# A minibinder against a bacterial sigma 70 region 4 domain protein

The starting design was a 74-residue helical minibinder that lay with its first helix along the target, a bacterial RNA polymerase sigma factor 70 region 4 type 2 domain-containing protein.

Target sequence: MAENAARKYDAGAAAFFVETLCQDADTLLRFAYALTLSDDWATDLVYKTYKSILPKLPELLKKDGTFIRQLLLRRLWELHHEEPREGASADTALYPFLKPLDLDTRATLFLCDVVGLSIEEALEITPMDHNDLRRHLAAGRARLLDFRFE

Starting binder: MSPKERYKKSKKKMEKNIIDLFLELLFEISYDLDDDDIKFMENIVKDLHEKVDNDEPIDLLESWKKVKERLAKK

Here is the predicted structure of the unmutated complex.
């Protein structure tokens, strides 16, 4: 009866970790690369993102997957700004497209056009002036059109 | 190495990092672990890393079940 009250961490946390937290890992890795332009740094950011939320798992067990994804993306953005940069990494196929774009443009383009977030949802992850975010999105889209022709 | 191969390598590193975090979670929610329990759990992680490296499927919930069954016998 009351014997199961202390078990929420044993069963619920492990299942939640695998089934809810980890479903966003690929999206986080791609976002981290869009920010860092470095394979090693991106992988480390994803690791640190998940590690930073482990102590908060009891609070998160009641949240839905949309809340979790937004939280993870926001935390990754925050950690990118708080941590020293790592060494250089090898290029990816997207590097020539992404490198000329400033950070906010890369982030905004990814969140809106790859993840599919609304402007309002993206502002929750990357806080900035609403008009600045719109300008960054437009700049990213304009670069995409030019890169395609080149 | 091609960009596609670099991305695949990064995904494997991320997957192994997630397995390591799963182990950390298991340590945080488990009580009264002795040195043999810790070694058992570390061997599970090692086997999962090898499966990732070999492109074999992994099942973290099954791994958790094995840990839970071992700890329940104490």

Binder I18, L21, F22 and L25 covered a largely hydrophobic surface around target F17, V18 and Y50, while binder K11 and E24 formed salt bridges with target D26 and K51. From helix 3, binder L60, L61 and W64 reached target A14, V18 and E19.

All structures and binding effects described here came from computational prediction, not from experiments. Each mutant was compared with the parent sequence, meaning the best binder up to that point.

## 1. S10V, N17H, L60F and W64N

Binder S10 grazed target L29, D39 and T43, while binder N17, L60 and W64 touched target Y47, V18 and A14, respectively. Together, the substitutions produced looser predicted binding and were dropped. Binder V10 packed more closely, F60 added target C22, and N64 hydrogen-bonded to target Y9 and A11. Losing the large tryptophan surface may have outweighed these gains, but its effect was not isolated.

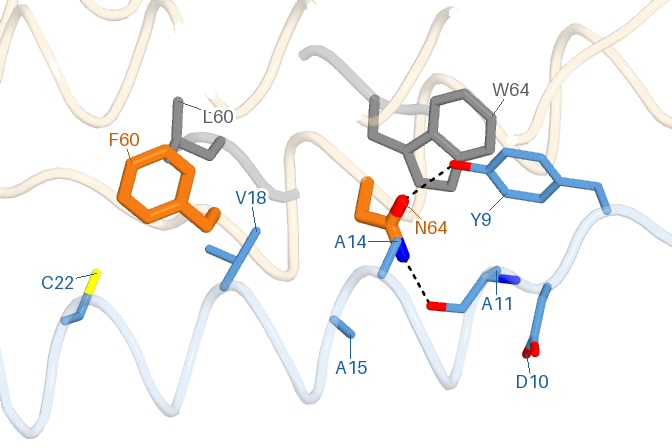
W64N and L60F near target Y9, A11, A14, V18 and C22, with old side chains gray, new ones orange and target residues blue. The close-ups each come from a single predicted structure, whose polar contacts are dashed; the text follows the consensus of the predictions, so the two can differ.

## 2. M41Y

Binder M41, in helix 2, had no stable contact with the target. With M41Y in place, the binder was predicted to outperform the parent sequence, and the substitution was kept. The tyrosine made no lasting contact either, so the contacts did not explain the gain.

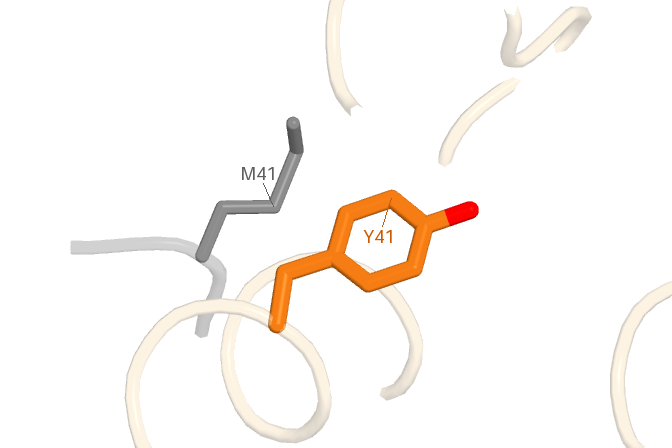
M41Y, with no target residue near enough to draw.

## 3. M14V, F27L, E28D and Y31G

Binder M14 lay against target A25, L29 and V46, and binder Y31 against target R7, while F27 and E28 lacked consistent partners. In this mutant, the modelled interaction was favoured, and all four substitutions were carried forward. Binder V14 met target L29, T43 and V46, and binder D28 hydrogen-bonded to the backbone of target K8 and Y9. Binder L27 and G31 made little contact. The short aspartate may have secured the target's loop, though it was never tested alone.

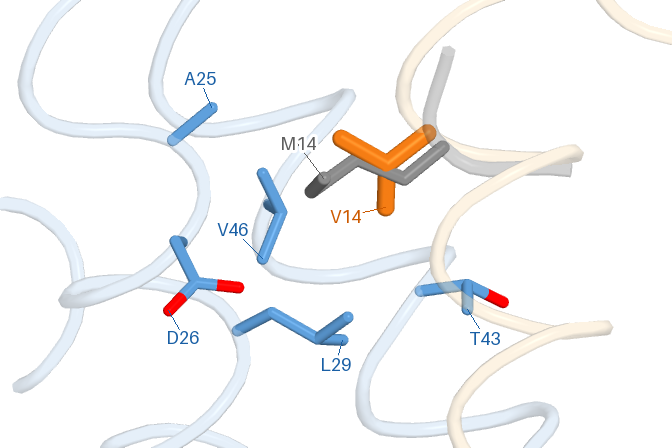
M14V near target A25, L29, T43 and V46.

## 4. I29K

Binder I29 rested on target Y9, D10, A11 and A14, with a backbone hydrogen bond to target R7. I29K produced much looser predicted binding than the parent sequence. The lysine held none of these contacts and the binder shifted, suggesting that the site suited a branched hydrophobic side chain over a long, charged one.

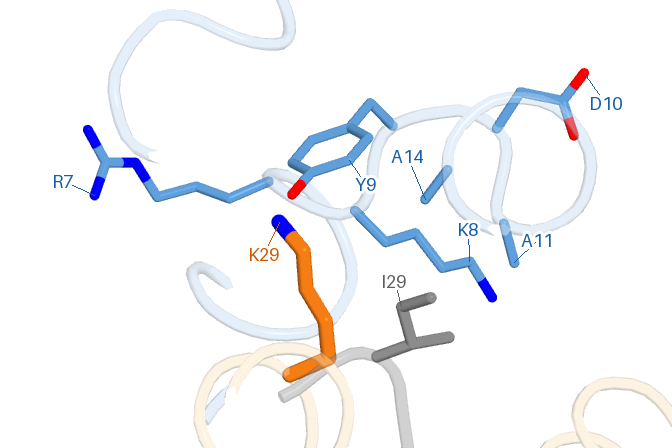
I29K near target R7, Y9, D10 and A14.

## 5. S10Y, N17W, L21K and S30E

Binder S10 and N17 touched target L29 and Y47, and binder S30 brushed target R7. Binder L21 nestled among target F17, Y47, Y50, K51 and L54. With these substitutions, the binder was predicted to underperform the parent sequence by a wide margin. Both new aromatics found contacts, but binder K21 disengaged and the binder moved. Placing a charge in a hydrophobic site was a plausible cause, though the other changes may have contributed.

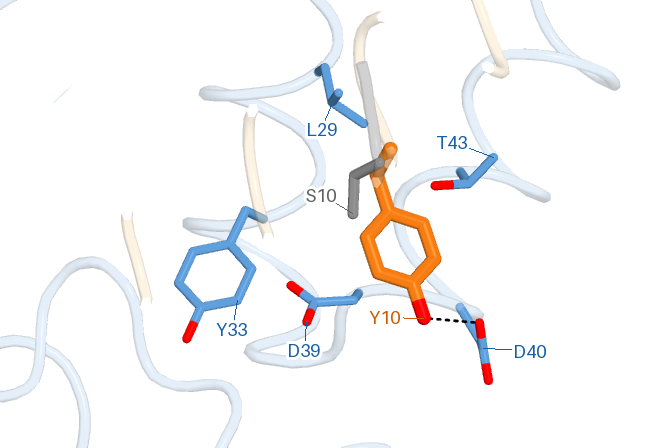
S10Y near target L29, D39, D40 and T43.

## 6. F22L

Binder F22 pressed against target F17 and V18. Under F22L, the computed interaction was strongly disfavoured. Leucine reached target A15 and V18, but binder positions 18, 21 and 22 all lost target F17. The phenyl ring probably helped organise this whole cluster.

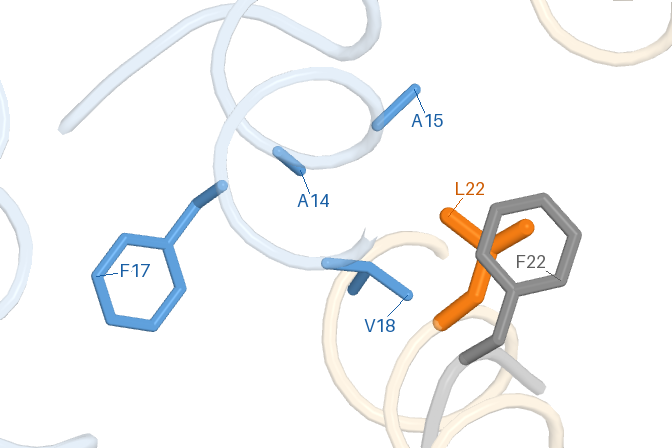
F22L near target A15, F17 and V18.

## 7. G31E

Binder G31, in a loop, only skimmed target R7. G31E produced roughly equivalent predicted binding and was not kept. Glutamate lay against the arginine without forming a salt bridge, and this peripheral contact apparently added little.

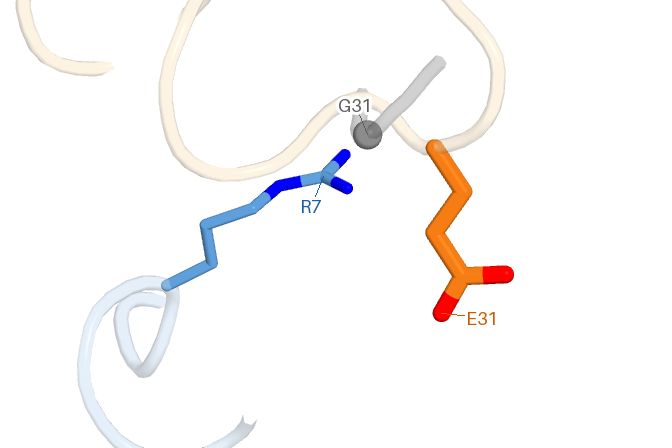
G31E beside target R7.

## 8. L25F

Binder L25 sat among target Y9, F17, L54 and L57. With L25F in place, predicted binding fell far below that of the parent sequence. The ring traded target F17 and L54 for A13 and A14, and binder D28 lost its hydrogen bond to target Y9. Phenylalanine was probably too bulky to sit where leucine had.

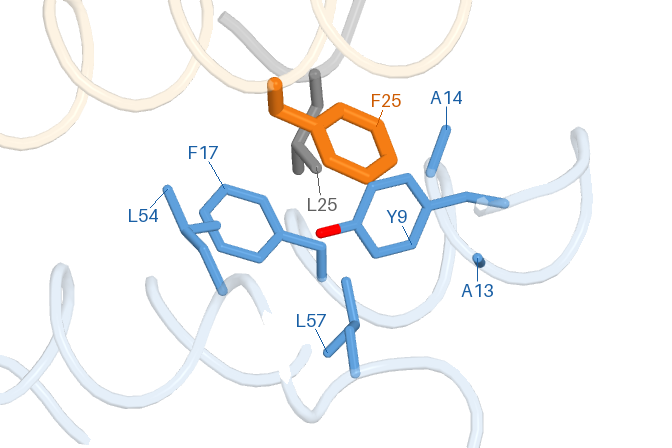
L25F near target Y9, A14, F17, L54 and L57.

## 9. E24I

Binder E24 formed a salt bridge with target K51. Under E24I, the modelled interaction was essentially unaffected, and the parent sequence stayed. Isoleucine found no regular partner, which suggested that the salt bridge was dispensable.

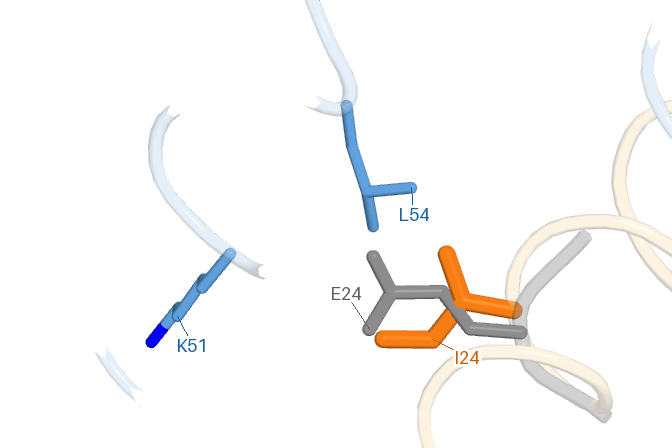
E24I near target K51 and L54.

## 10. E24W

E24W replaced the same partner of target K51 with a large aromatic. It produced far looser predicted binding. Tryptophan made no stable contact, binder I18 and F22 lost target F17, and binder L21 lost target L54. Since isoleucine was tolerated, disturbed packing nearby was a likelier cause than the missing charge.

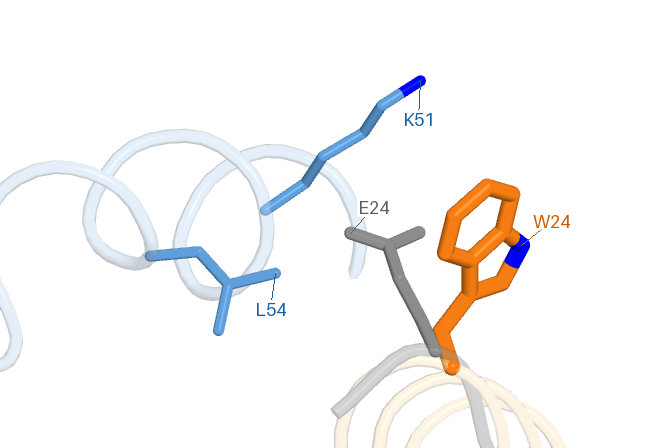
E24W near target K51 and L54.

## 11. S10K

Binder S10 touched target L29. With S10K, the binder was predicted to greatly underperform the parent sequence. Lysine met target D39 and formed a salt bridge with target D40, but binder L21 and I29 lost target L54 and A14, respectively. A long side chain here may have disturbed the seating of the helix.

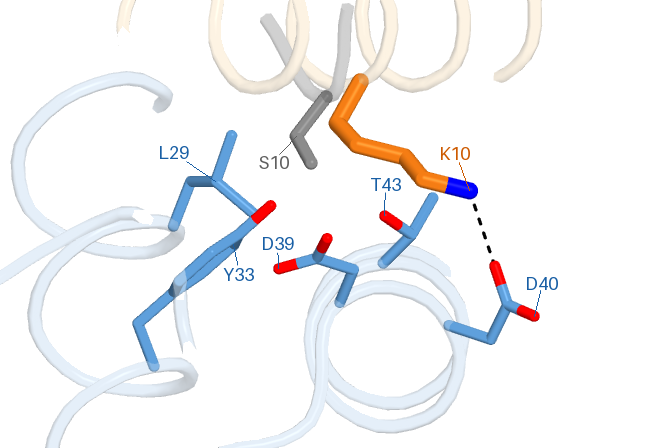
S10K near target L29, D39 and D40.

## 12. L61K

Binder L61, in helix 3, lay against target V18 and E19. Under L61K, the predicted interaction was favoured, and this mutant became the parent sequence. Lysine kept both contacts. Its hydrocarbon stem could cover the valine while its charge perhaps complemented the glutamate, although no salt bridge appeared.

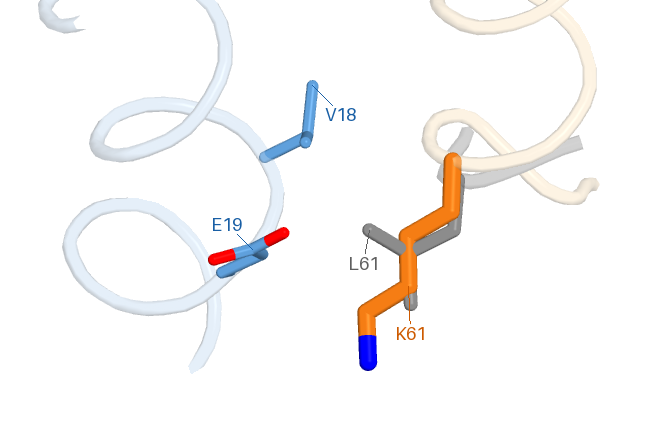
L61K beside target V18 and E19.

## 13. F22Q

Binder F22 still spanned target F17 and V18. F22Q produced much looser computed binding than the new parent sequence. Glutamine retained only target V18, and binder I18 also lost target F17. As with leucine, the missing aromatic surface was the likely cause.

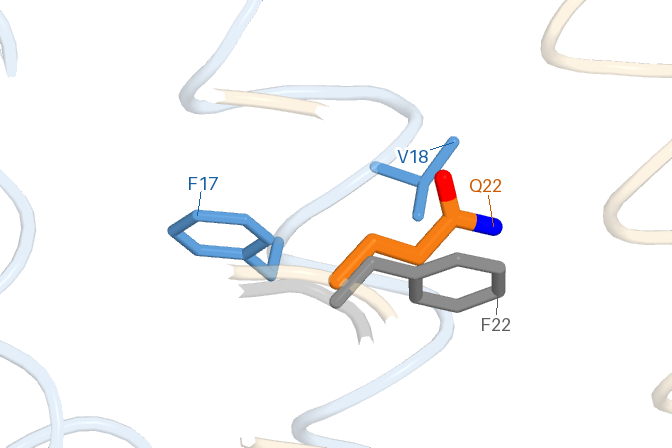
F22Q beside target F17 and V18.

## 14. V14N, N17M, D32H and W64F

Binder V14 touched target L29, T43 and V46, and binder N17 met target Y47. Binder D32 sat near the like-charged target E3, and binder W64 covered target A11, A14 and A15. With all four replaced, the binder was predicted to underperform the parent sequence. Binder N14 hydrogen-bonded to the backbone of target A25 but lost target T43 and V46. Binder M17 added target V46, H32 left target E3, and F64 lost target A11. Reduced hydrophobic packing may have mattered, though no single substitution could be blamed.

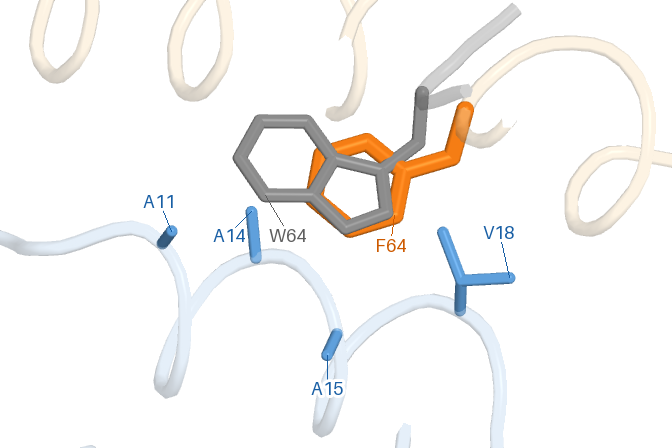
W64F near target A11, A14 and A15.

## 15. S10A

Binder S10 now made only glancing contact with target L29, D39 and T43. Under S10A, the modelled interaction was about unchanged, and serine was retained. Alanine settled against target L29, consistent with a site suited to small residues.

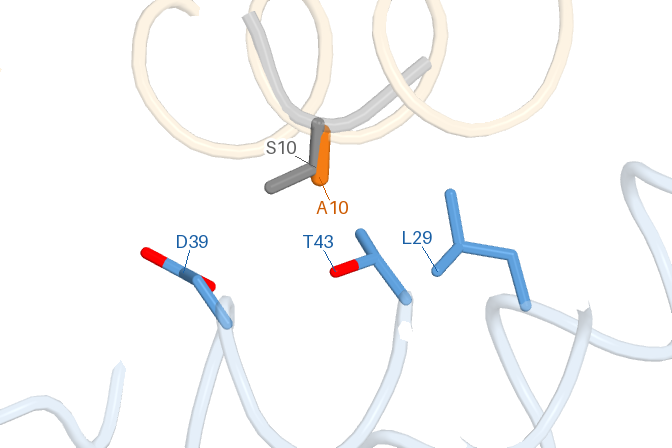
S10A near target L29, D39 and T43.

## 16. K11V

Binder K11 by now only brushed target D26 and L29. K11V produced roughly equivalent predicted binding and was not adopted. Valine scarcely reached target L29, so this position seemed to contribute little.

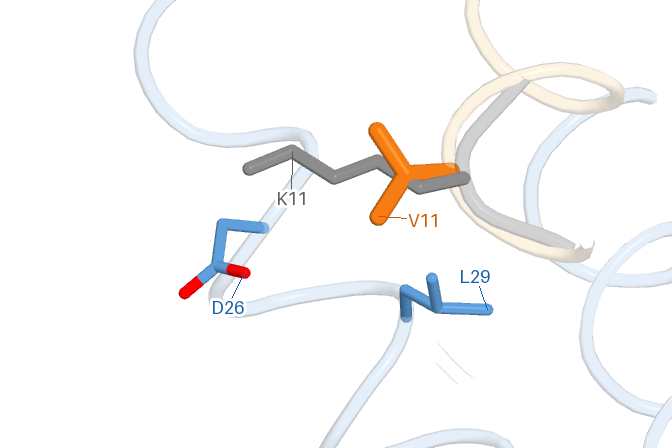
K11V near target D26 and L29.

## 17. F22Y, L25D, I29T and D32Q

Binder F22 and L25 shared target F17, binder I29 lay along the loop around target Y9, and binder D32 neighboured target E3. With these substitutions, predicted binding fell far short of the parent sequence. Binder Y22 kept only target V18, D25 kept only target L54, T29 lost target D10 and A14, and Q32 disengaged. Making three hydrophobic positions more polar probably drove the loss, though their effects could not be separated.

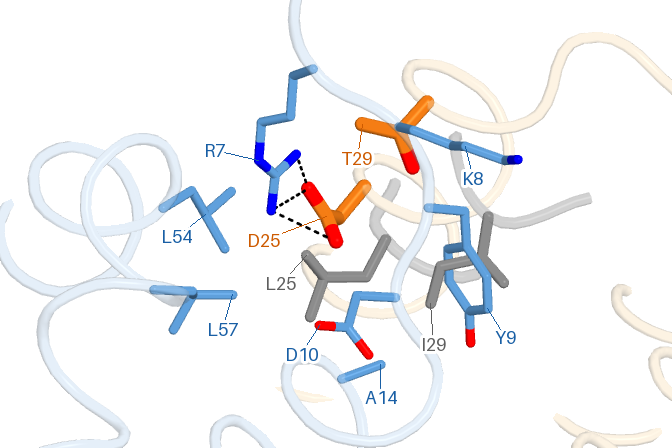
L25D and I29T near target R7, Y9, L54 and L57.

## 18. K11L, N17Q, L25G and D28E

Binder K11 grazed target D26 and L29, and binder N17 touched target Y47. Binder L25 filled the site around target F17 and L54, while binder D28 held the backbone of target K8 and Y9. In this mutant, the computed interaction was strongly disfavoured. Binder L11 gained packing and Q17 kept target Y47, but G25 made scant contact, E28 released the loop and the binder shifted. The changes at 25 and 28 were plausible causes, although neither was isolated.

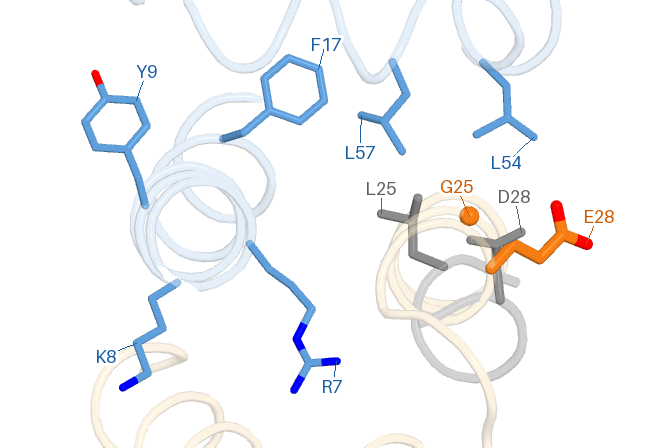
L25G and D28E near target K8, Y9, F17 and L54.

## The best design and what the target wants

The best design was mutant 12, carrying M14V, F27L, E28D, Y31G, M41Y and L61K. Its predicted binding was far better than that of the starting design, and its interface was modelled with confidence.

Final binder: MSPKERYKKSKKKVEKNIIDLFLELLLDISGDLDDDDIKFYENIVKDLHEKVDNDEPIDLKESWKKVKERLAKK

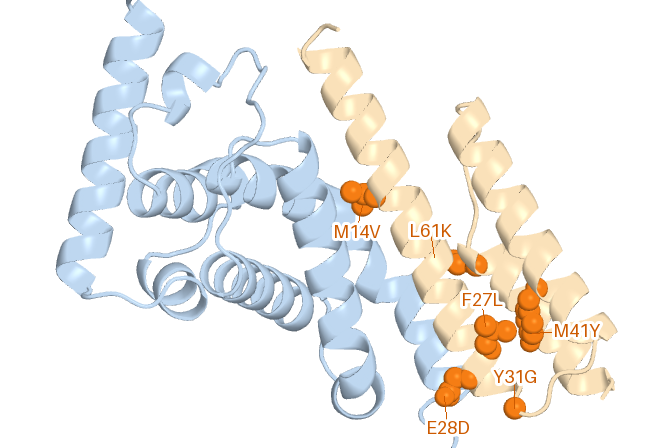
The final complex, with the target pale blue, the binder pale orange and side chains that differ from the start as orange spheres.

The predictions favoured a closely fitted hydrophobic face of binder I18, L21, F22 and L25 around target F17, extended by binder I29 near target Y9. Most large losses broke the contact between binder I18 and target F17. Shape mattered as well as hydrophobicity, with phenylalanine preferred at 22 and leucine at 25.

Around that core, they favoured a small residue at binder position 10, lysine at 61 near target E19 and, for unexplained reasons, tyrosine at 41. Support for binder V14, D28 and W64 came only from combined substitutions. The predictions argued against polar or charged residues on the hydrophobic face, tryptophan at 24, and large side chains at 10, even ones that gained a salt bridge.